Client: The target is a bacterial HEPN domain-containing protein: MIPLVELDKIARARLEDAETLFAAGRFDGATYVCGYAVEVALKARICRTLNWPEFPSTGVEFQAYRSFQTHELDVLLRLSGQEPRVKENHFTLWNAVANWKAESRYNVIGTAQPGNSGAMIQATEALLAVL

The starting nanobody, numbered sequentially like the target, is: EVQLVESGGGLVQPGGSLRLSCTASGMIRNILYMGWYRQAPGNQRELAATIFSNGSTLYADSVKGRFTISRDKNTVYLQMNSLKPEDTAVYYCHLGLLYRGRPLEEYWGQGTQVTVSS

This is the structural model for those sequences.
Amino acid sequence: MIPLVELDKIARARLEDAETLFAAGRFDGATYVCGYAVEVALKARICRTLNWPEFPSTGVEFQAYRSFQTHELDVLLRLSGQEPRVKENHFTLWNAVANWKAESRYNVIGTAQPGNSGAMIQATEALLAVL
Amino acid sequence: EVQLVESGGGLVQPGGSLRLSCTASGMIRNILYMGWYRQAPGNQRELAATIFSNGSTLYADSVKGRFTISRDKNTVYLQMNSLKPEDTAVYYCHLGLLYRGRPLEEYWGQGTQVTVSS
């Protein structure tokens, strides 16, 4: 189980990692890590919405919470209870991150374009402020 | 206080062009993005185009290759070429401000009508 306060710290750390990689011209890695900042921020919002002090982190802990064991950002957004508000009021931000998948770790090098990577990082910073 | 003033809407024939502009005034500190959403009657508001402070751009698939967004300081422009009847909508300027240690602030313009009619 991961405490809510640690989820918030982890989300910020992954965003800072992405910013560092972006500044170094490492756009594939920046995009990949940035998606986890969004994922962890959504898990922190799920905890807030459900009044959970902590989030499952192991296969055993997920046994009663199988729907929560996912990297799919749309699923996590829906589980967070924030989907209508984010898609209606912050769709610019969501659109910049919505296509991220954990499988991007297998993308051909150079797939992440600098413009799209930069937009995703800035949108993620704003999303962390509103989730 | 922040104000958004849009201009450049109007009536145009299919295949025509329009250029929208939106100027932000007031206490503008840290623009994260400026952009355009559009809303046709009976539909939800949707993204048309956005430009971020780092120059990155996003476009709806339906407008890619036809619309070009650009920004000069506090003014955002949308060059709309090869307009189609499906582009008929009210276009709203959208501004996001993000300053360290403060919540995201978002502002919407009053909207400008674009009508593409044969």
């Amino acid at each position: 189980m991961i405490p809510l306060v640690e989820l918030d710290k982890i989300a910020r750390a992954r965003l800072e990692d992405a910013e560092t990689l972006f500044a170094a011209g490492r756009f594939d890695g920046a995009t990949y890590v940035c998606g986890y900042a969004v994922e962890v921020a959504l898990k922190a919002r799920i905890c807030r919405t459900l009044n959970w002090p902590e989030f499952p982190s192991t296969g055993v802990e997920f046994q009663a919470y199988r729907s929560f064991q996912t990297h799919e950002l749309d699923v996590l957004l829906r589980l967070s209870g924030q989907e209508p508000r984010v898609k209606e009021n912050h769709f610019t931000l969501w659109n910049a991150v919505a296509n991220w998948k954990a499988e991007s770790r297998y993308n051909v090098i150079g797939t992440a374009q600098p413009g799209n990577s930069g937009a995703m990082i800035q949108a993620t910073e704003a999303l962390l402020a509103v989730l | 206080e922040v104000q958004l003033v849009e201009s450049g809407g109007g009536l145009v024939q299919p295949g025509g062009s329009l250029r929208l502009s939106c100027t932000a005034s007031g206490m503008i500190r840290n623009i994260l993005y400026m952009g355009w959403y559009r809303q046709a009657p009976g539909n939800q508001r949707e993204l048309a185009a956005t430009i971020f402070s780092n120059g990155s751009t996003l476009y709806a698939d339906s407008v890619k290759g036809r619309f070009t967004i650009s920004r000069d300081k506090n003014t955002v422009y949308l060059q709309m070429n090869s307009l189609k009847p499906e582009d008929t909508a009210v276009y709203y300027c959208h501004l996001g401000l993000l300053y360290r240690g403060r919540p995201l602030e978002e502002y919407w313009g009053q909207g400008t009508q674009v009508t593409v009619s044969s």

Consultant: All structures and binding effects here are computed predictions, with no experimental measurement behind them.

Client: The first edit is F52W in the binder's CDR2, where phenylalanine rests against target T92, A119, Q122 and A123. What happens?

Consultant: Predicted affinity rises sharply, and this variant becomes the parent sequence. Tryptophan keeps those partners and also reaches target L93 and A96. Its larger ring system probably covers this helical surface more fully, with the small alanines leaving room for it.

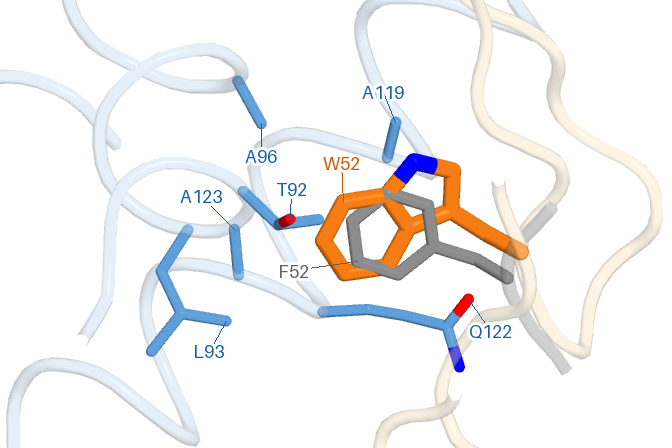
F52W beside target T92, L93, A96, A119, Q122 and A123, with the old side chain gray, the new one orange and target residues blue. These views use one predicted model apiece and draw its polar contacts as dashes; a bond that most other predictions lack is treated as absent in the text.

Client: Binder L58, also in CDR2, now lies against target A96, N116 and A119. What does L58V do?

Consultant: It is predicted to diminish binding, so leucine stays. Valine only grazes target N95, N116 and A119. It is still hydrophobic, but seems too short to fill the space.

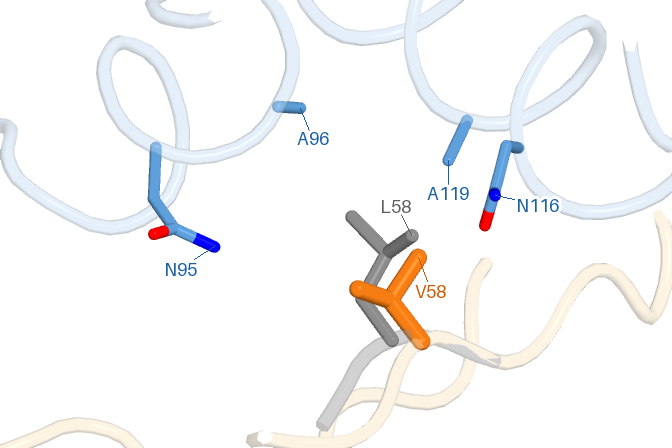
L58V with target N95, A96, N116 and A119.

Client: And L58N, replacing the same leucine over target A96, N116 and A119?

Consultant: That variant is a much poorer predicted binder. Asparagine makes only glancing contact with those residues and target N95. It is close to leucine in size, so the likely problem is a polar amide where nonpolar packing is useful.

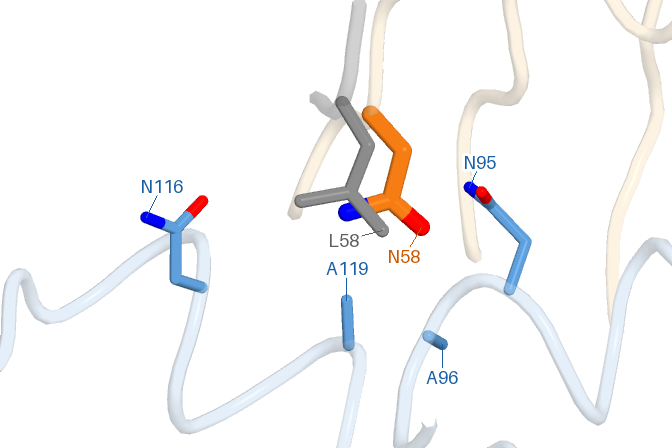
L58N with target N95, A96, N116 and A119.

Client: In CDR2, S56 hydrogen-bonds to the backbone of target G115 and sits against G115, G118 and A119. How does S56Y fare?

Consultant: Predicted affinity falls steeply. Tyrosine contacts target G115, N116 and A119 without that hydrogen bond. Binder W52 also loses contact with target L93 and Q122, and the backbone of binder S53 no longer bonds to Q122. The bulky ring may push the loop out of position.

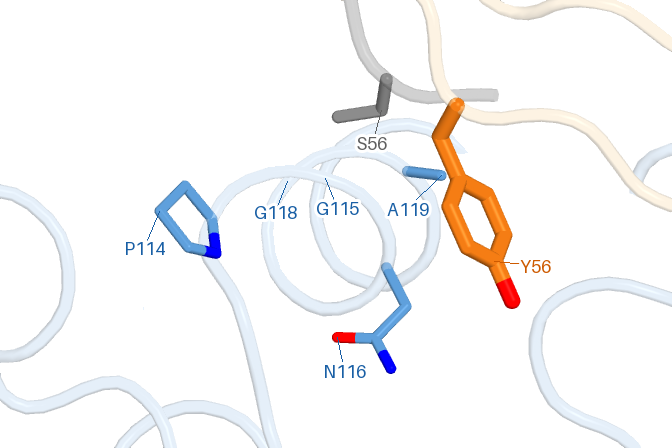
S56Y with target P114, G115, N116, G118 and A119.

Client: What about S56G, replacing that serine beside target G115, G118 and A119 with glycine?

Consultant: It is predicted to boost binding and joins F52W in the parent sequence. Glycine hardly touches those residues, and binder N54 loses a hydrogen bond to target Q122, but binder T57 gains a backbone-to-backbone bond with target G115. Glycine's small size and flexibility probably let the main chains meet.

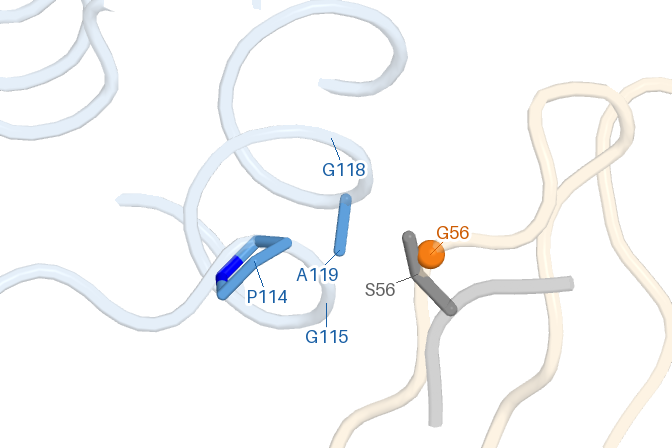
S56G with target P114, G115, G118 and A119.

Client: Binder L58 still contacts target A96, N116 and A119. What comes of L58H?

Consultant: Predicted affinity falls, and the edit is dropped. Histidine just brushes those residues and target N95. Binder W52 picks up target A96, but the bond from binder T57 to target G115 disappears, as does the contact of binder L104 with target L93. A polar ring apparently fits less well than leucine.

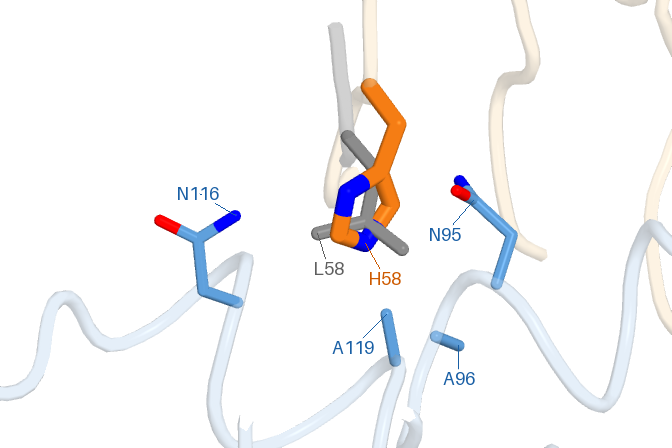
L58H with target N95, A96, N116 and A119.

Client: In CDR1, L32 leans on target Q122, and Y33 on target T92 and L93. What if L32E and Y33R come together?

Consultant: The pair is predicted to diminish binding greatly. No reliable bound arrangement emerges, so contacts cannot explain it. Placing charges against uncharged residues may be costly, but neither edit can be singled out.

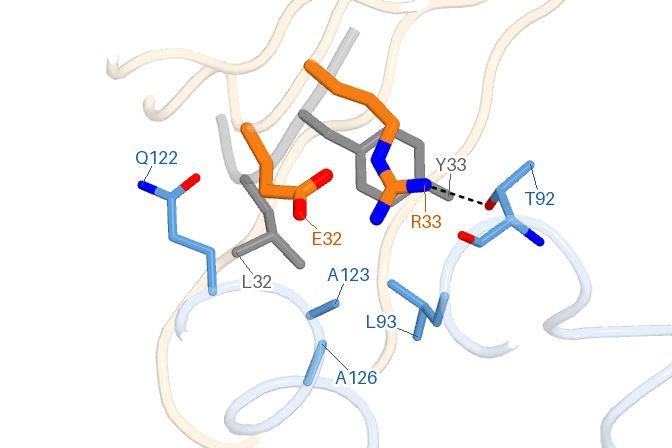
L32E and Y33R with target T92, L93, Q122, A123 and A126.

Client: Binder G56 only skims target G115, G118 and A119. How does G56Q compare?

Consultant: It gives a far poorer predicted binder. The nanobody shifts, and glutamine makes just a faint contact with target N116. Binder W52 and the S53 backbone lose their interactions with target Q122, although other contacts form. Together with the tyrosine result, this suggests little room at position 56.

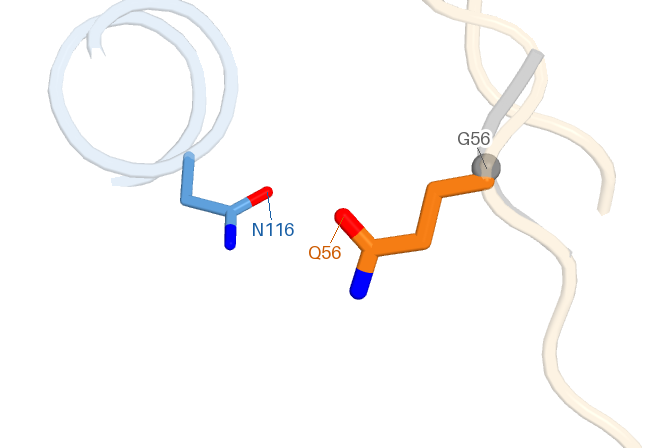
G56Q with target N116, the old binder superimposed on the new pose.

Client: Next are L32M and Y33N, where the binder's leucine meets target Q122 and its tyrosine meets T92 and L93. What is the result?

Consultant: Predicted affinity falls a long way. Methionine lies on target L93 and A126, while asparagine finds no lasting partner. In the binder's framework, Y37 trades its hydrogen bonds to target T92 for simple packing, and L47 leaves target F91. Losing the aromatic ring may unsettle this region, though methionine could contribute too.

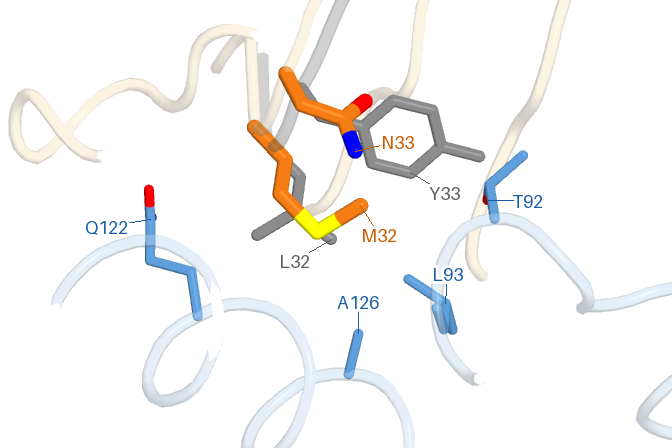
L32M and Y33N with target T92, L93, Q122 and A126.

Client: What about Y33T with T50L? Binder Y33 covers target T92 and L93, while T50 in CDR2 lightly touches T92.

Consultant: This variant is a much poorer predicted binder, with no dependable placement on the target. Threonine may leave a gap, or leucine may crowd target T92, but both ideas are conjecture.

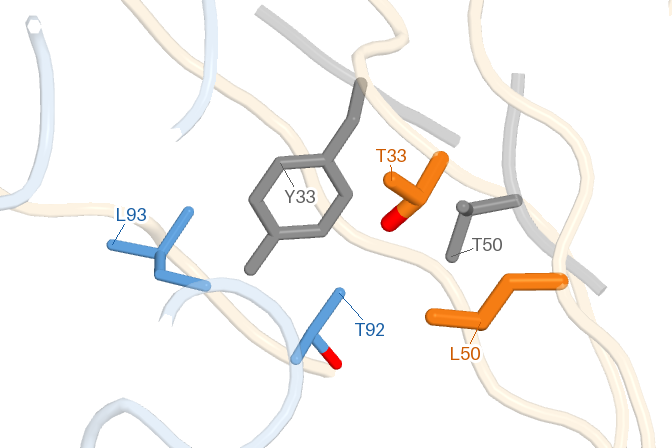
Y33T and T50L with target T92 and L93.

Client: And Y33K with L98P, replacing that tyrosine over target T92 and L93 and a CDR3 leucine against target A126?

Consultant: Together they are predicted to diminish binding severely, and the bound geometry is uncertain. Lysine swaps an aromatic face for a flexible charge, while proline restricts the backbone. Either could be responsible.

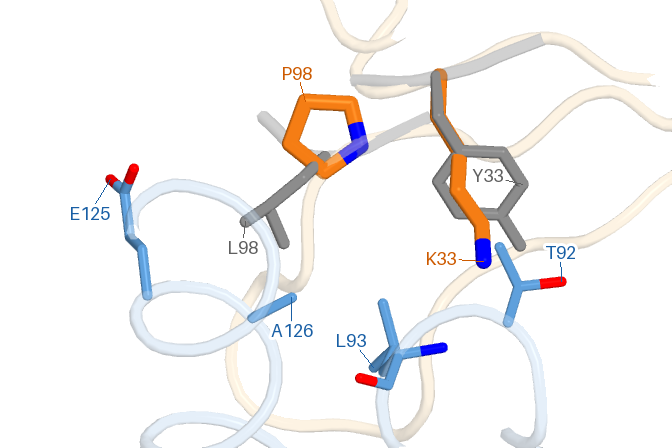
Y33K and L98P with target T92, L93, E125 and A126, the variant superimposed on the earlier design's pose.

Client: Binder W52 spans target T92, L93, A119, Q122 and A123. What does W52H do?

Consultant: Predicted affinity falls sharply, and the nanobody cannot be placed with confidence. Histidine is probably too small and polar to cover the patch beneath tryptophan.

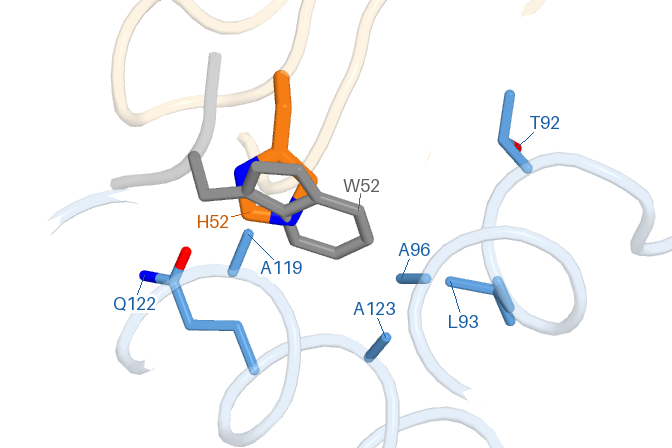
W52H with target T92, L93, A96, A119, Q122 and A123.

Client: Suppose W52Y changes the ring on that patch, while L58W replaces the leucine on target A96, N116 and A119?

Consultant: The result is a far poorer predicted binder, with no trustworthy contacts to read. Reduced coverage at binder position 52 and excess bulk at 58 are both plausible, and this variant cannot separate them.

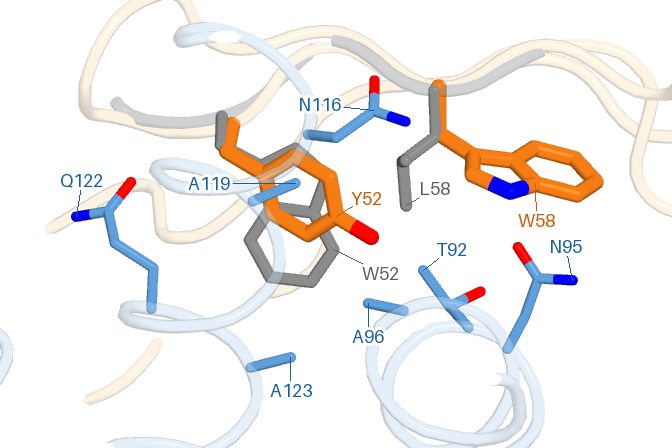
W52Y and L58W with target T92, N95, A96, N116, A119, Q122 and A123, the variant superimposed on the earlier design's pose.

Client: W52F restores the original residue where tryptophan touches target T92, L93, A119, Q122 and A123. How does it do alongside binder G56?

Consultant: It is predicted to diminish binding, so tryptophan stays. Phenylalanine holds target A119, Q122 and A123 but misses T92 and L93, although binder T50 now contacts T92. This supports the idea that tryptophan helps by bridging both helical stretches.

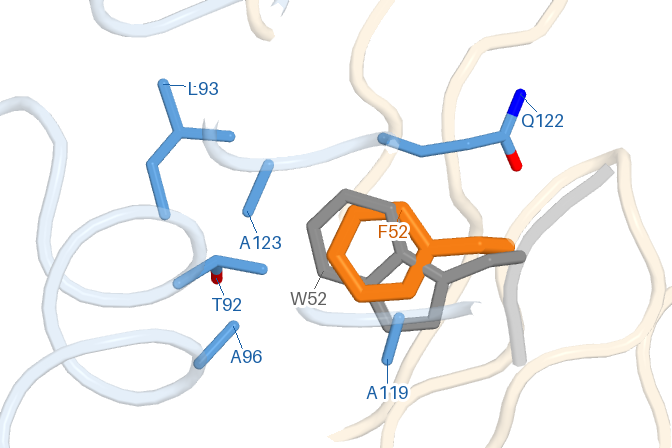
W52F with target T92, L93, A96, A119, Q122 and A123.

Client: Binder T57 bonds through its backbone to target G115, and L104 in CDR3 touches target L93 and V130. What follows from T57L with L104Y?

Consultant: Predicted affinity rises, and both edits enter the parent sequence. Binder L57 keeps the backbone bond, while Y104 retains target L93 and V130 and adds H90 and A126. Binder N54 also gains target F22. The broader reach of the tyrosine ring is a plausible cause, though the edits are not separated here.

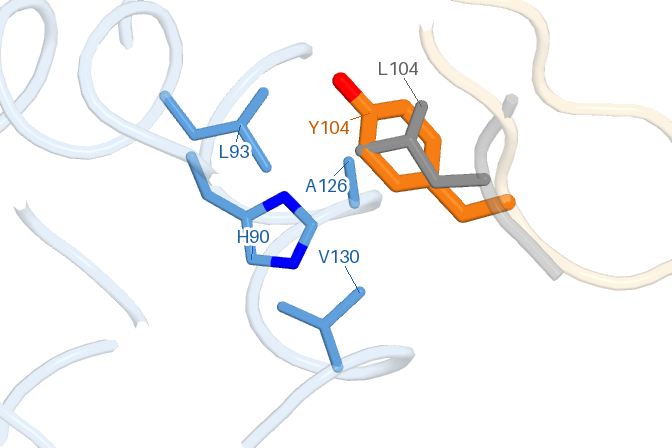
L104Y with target H90, L93, A126 and V130.

Client: Binder L57 meets target G115 backbone to backbone. Does L57N matter?

Consultant: Predicted affinity is essentially unchanged, and the parent sequence keeps leucine. Asparagine makes the same bond, so the side chain seems to matter little. That hints, without proving it, that L104Y accounts for the preceding gain.

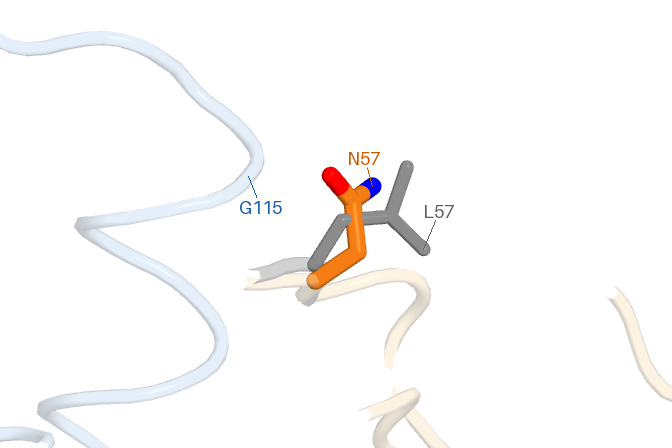
L57N with target G115.

Client: Binder L58 rests on target A96, N116 and A119, and E106 in CDR3 hydrogen-bonds to target H90. What about L58F with E106Q?

Consultant: Predicted binding stays about level, and neither edit is carried forward. Phenylalanine lies on target N95 instead, while glutamine bonds to target H90 and the N89 backbone. Nearby, binder W52 gains target A96, and binder N54 leaves target F22 and switches its bond from the G118 backbone to that of G115. Gains and losses may cancel, so neither edit is necessarily neutral alone.

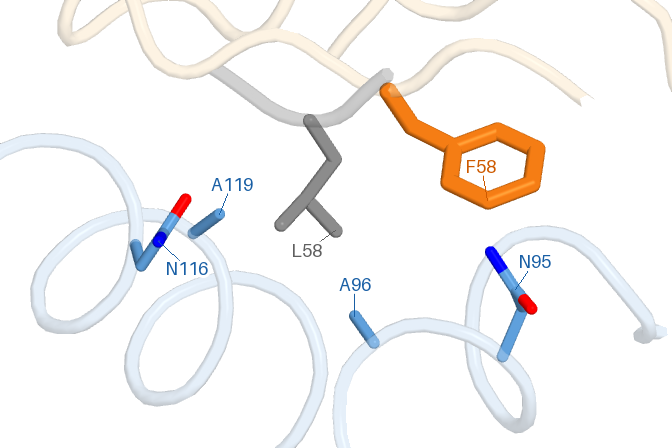
L58F with target N95, A96, N116 and A119.

Client: In CDR2, N54 nestles against target F22, G118 and Q122, bonding to the G118 backbone and, through its own backbone, to Q122. What does N54D do?

Consultant: It is predicted to diminish binding greatly. The nanobody shifts, aspartate has no persistent target contact, and binder W52 loses target L93. Asparagine's amide can donate a hydrogen bond to a backbone carbonyl, whereas negatively charged aspartate cannot, which probably explains the loss despite their similar shapes.

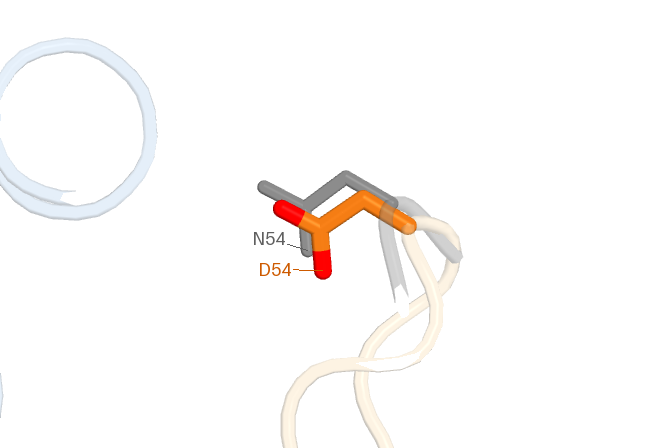
N54D, with the old binder superimposed on the new pose and no target residue near enough to draw.

Client: Which design comes out best overall?

Consultant: The variant carrying F52W, S56G, T57L and L104Y is a far better predicted binder than the starting nanobody, and its interface is modelled with confidence. Its sequence is: EVQLVESGGGLVQPGGSLRLSCTASGMIRNILYMGWYRQAPGNQRELAATIWSNGGLLYADSVKGRFTISRDKNTVYLQMNSLKPEDTAVYYCHLGLLYRGRPYEEYWGQGTQVTVSS

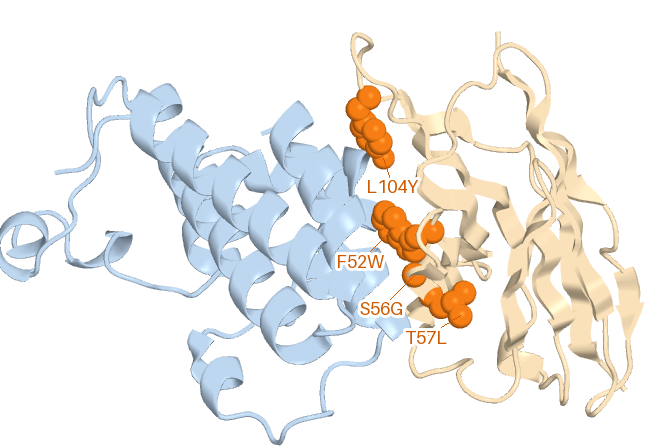
The final complex, with the target pale blue, the binder pale orange and side chains that differ from the start as orange spheres.

Client: What does this target want from a binder?

Consultant: The predictions favor close, mostly uncharged packing across its helices, with the clearest preferences in CDR2. They favor tryptophan at binder position 52, bridging target T92 and L93 to A119, Q122 and A123. Asparagine suits 54, where it bonds to the target backbone, and glycine suits the tight space at 56. Position 57 works through its backbone and accepts leucine or asparagine. At 58, leucine does better than valine, histidine or asparagine, while phenylalanine is tolerated alongside E106Q.

Around that core, the favored design has binder L32 on target Q122, Y33 on target T92, and L47 on target F91 and N95, with binder Y37 and H94 hydrogen-bonding to T92. In CDR3, L98 covers target E125 and A126, Y104 spreads over target H90, L93, A126 and V130, and E106 bonds to target H90. These preferences are less certain, since they rest on modelled contacts or paired edits.

The predictions argue against smaller rings at binder position 52, aspartate at 54, bulky side chains at 56, and short or polar ones at 58. They also favor keeping Y33, since every pair of edits that replaces it gives a much poorer predicted binder.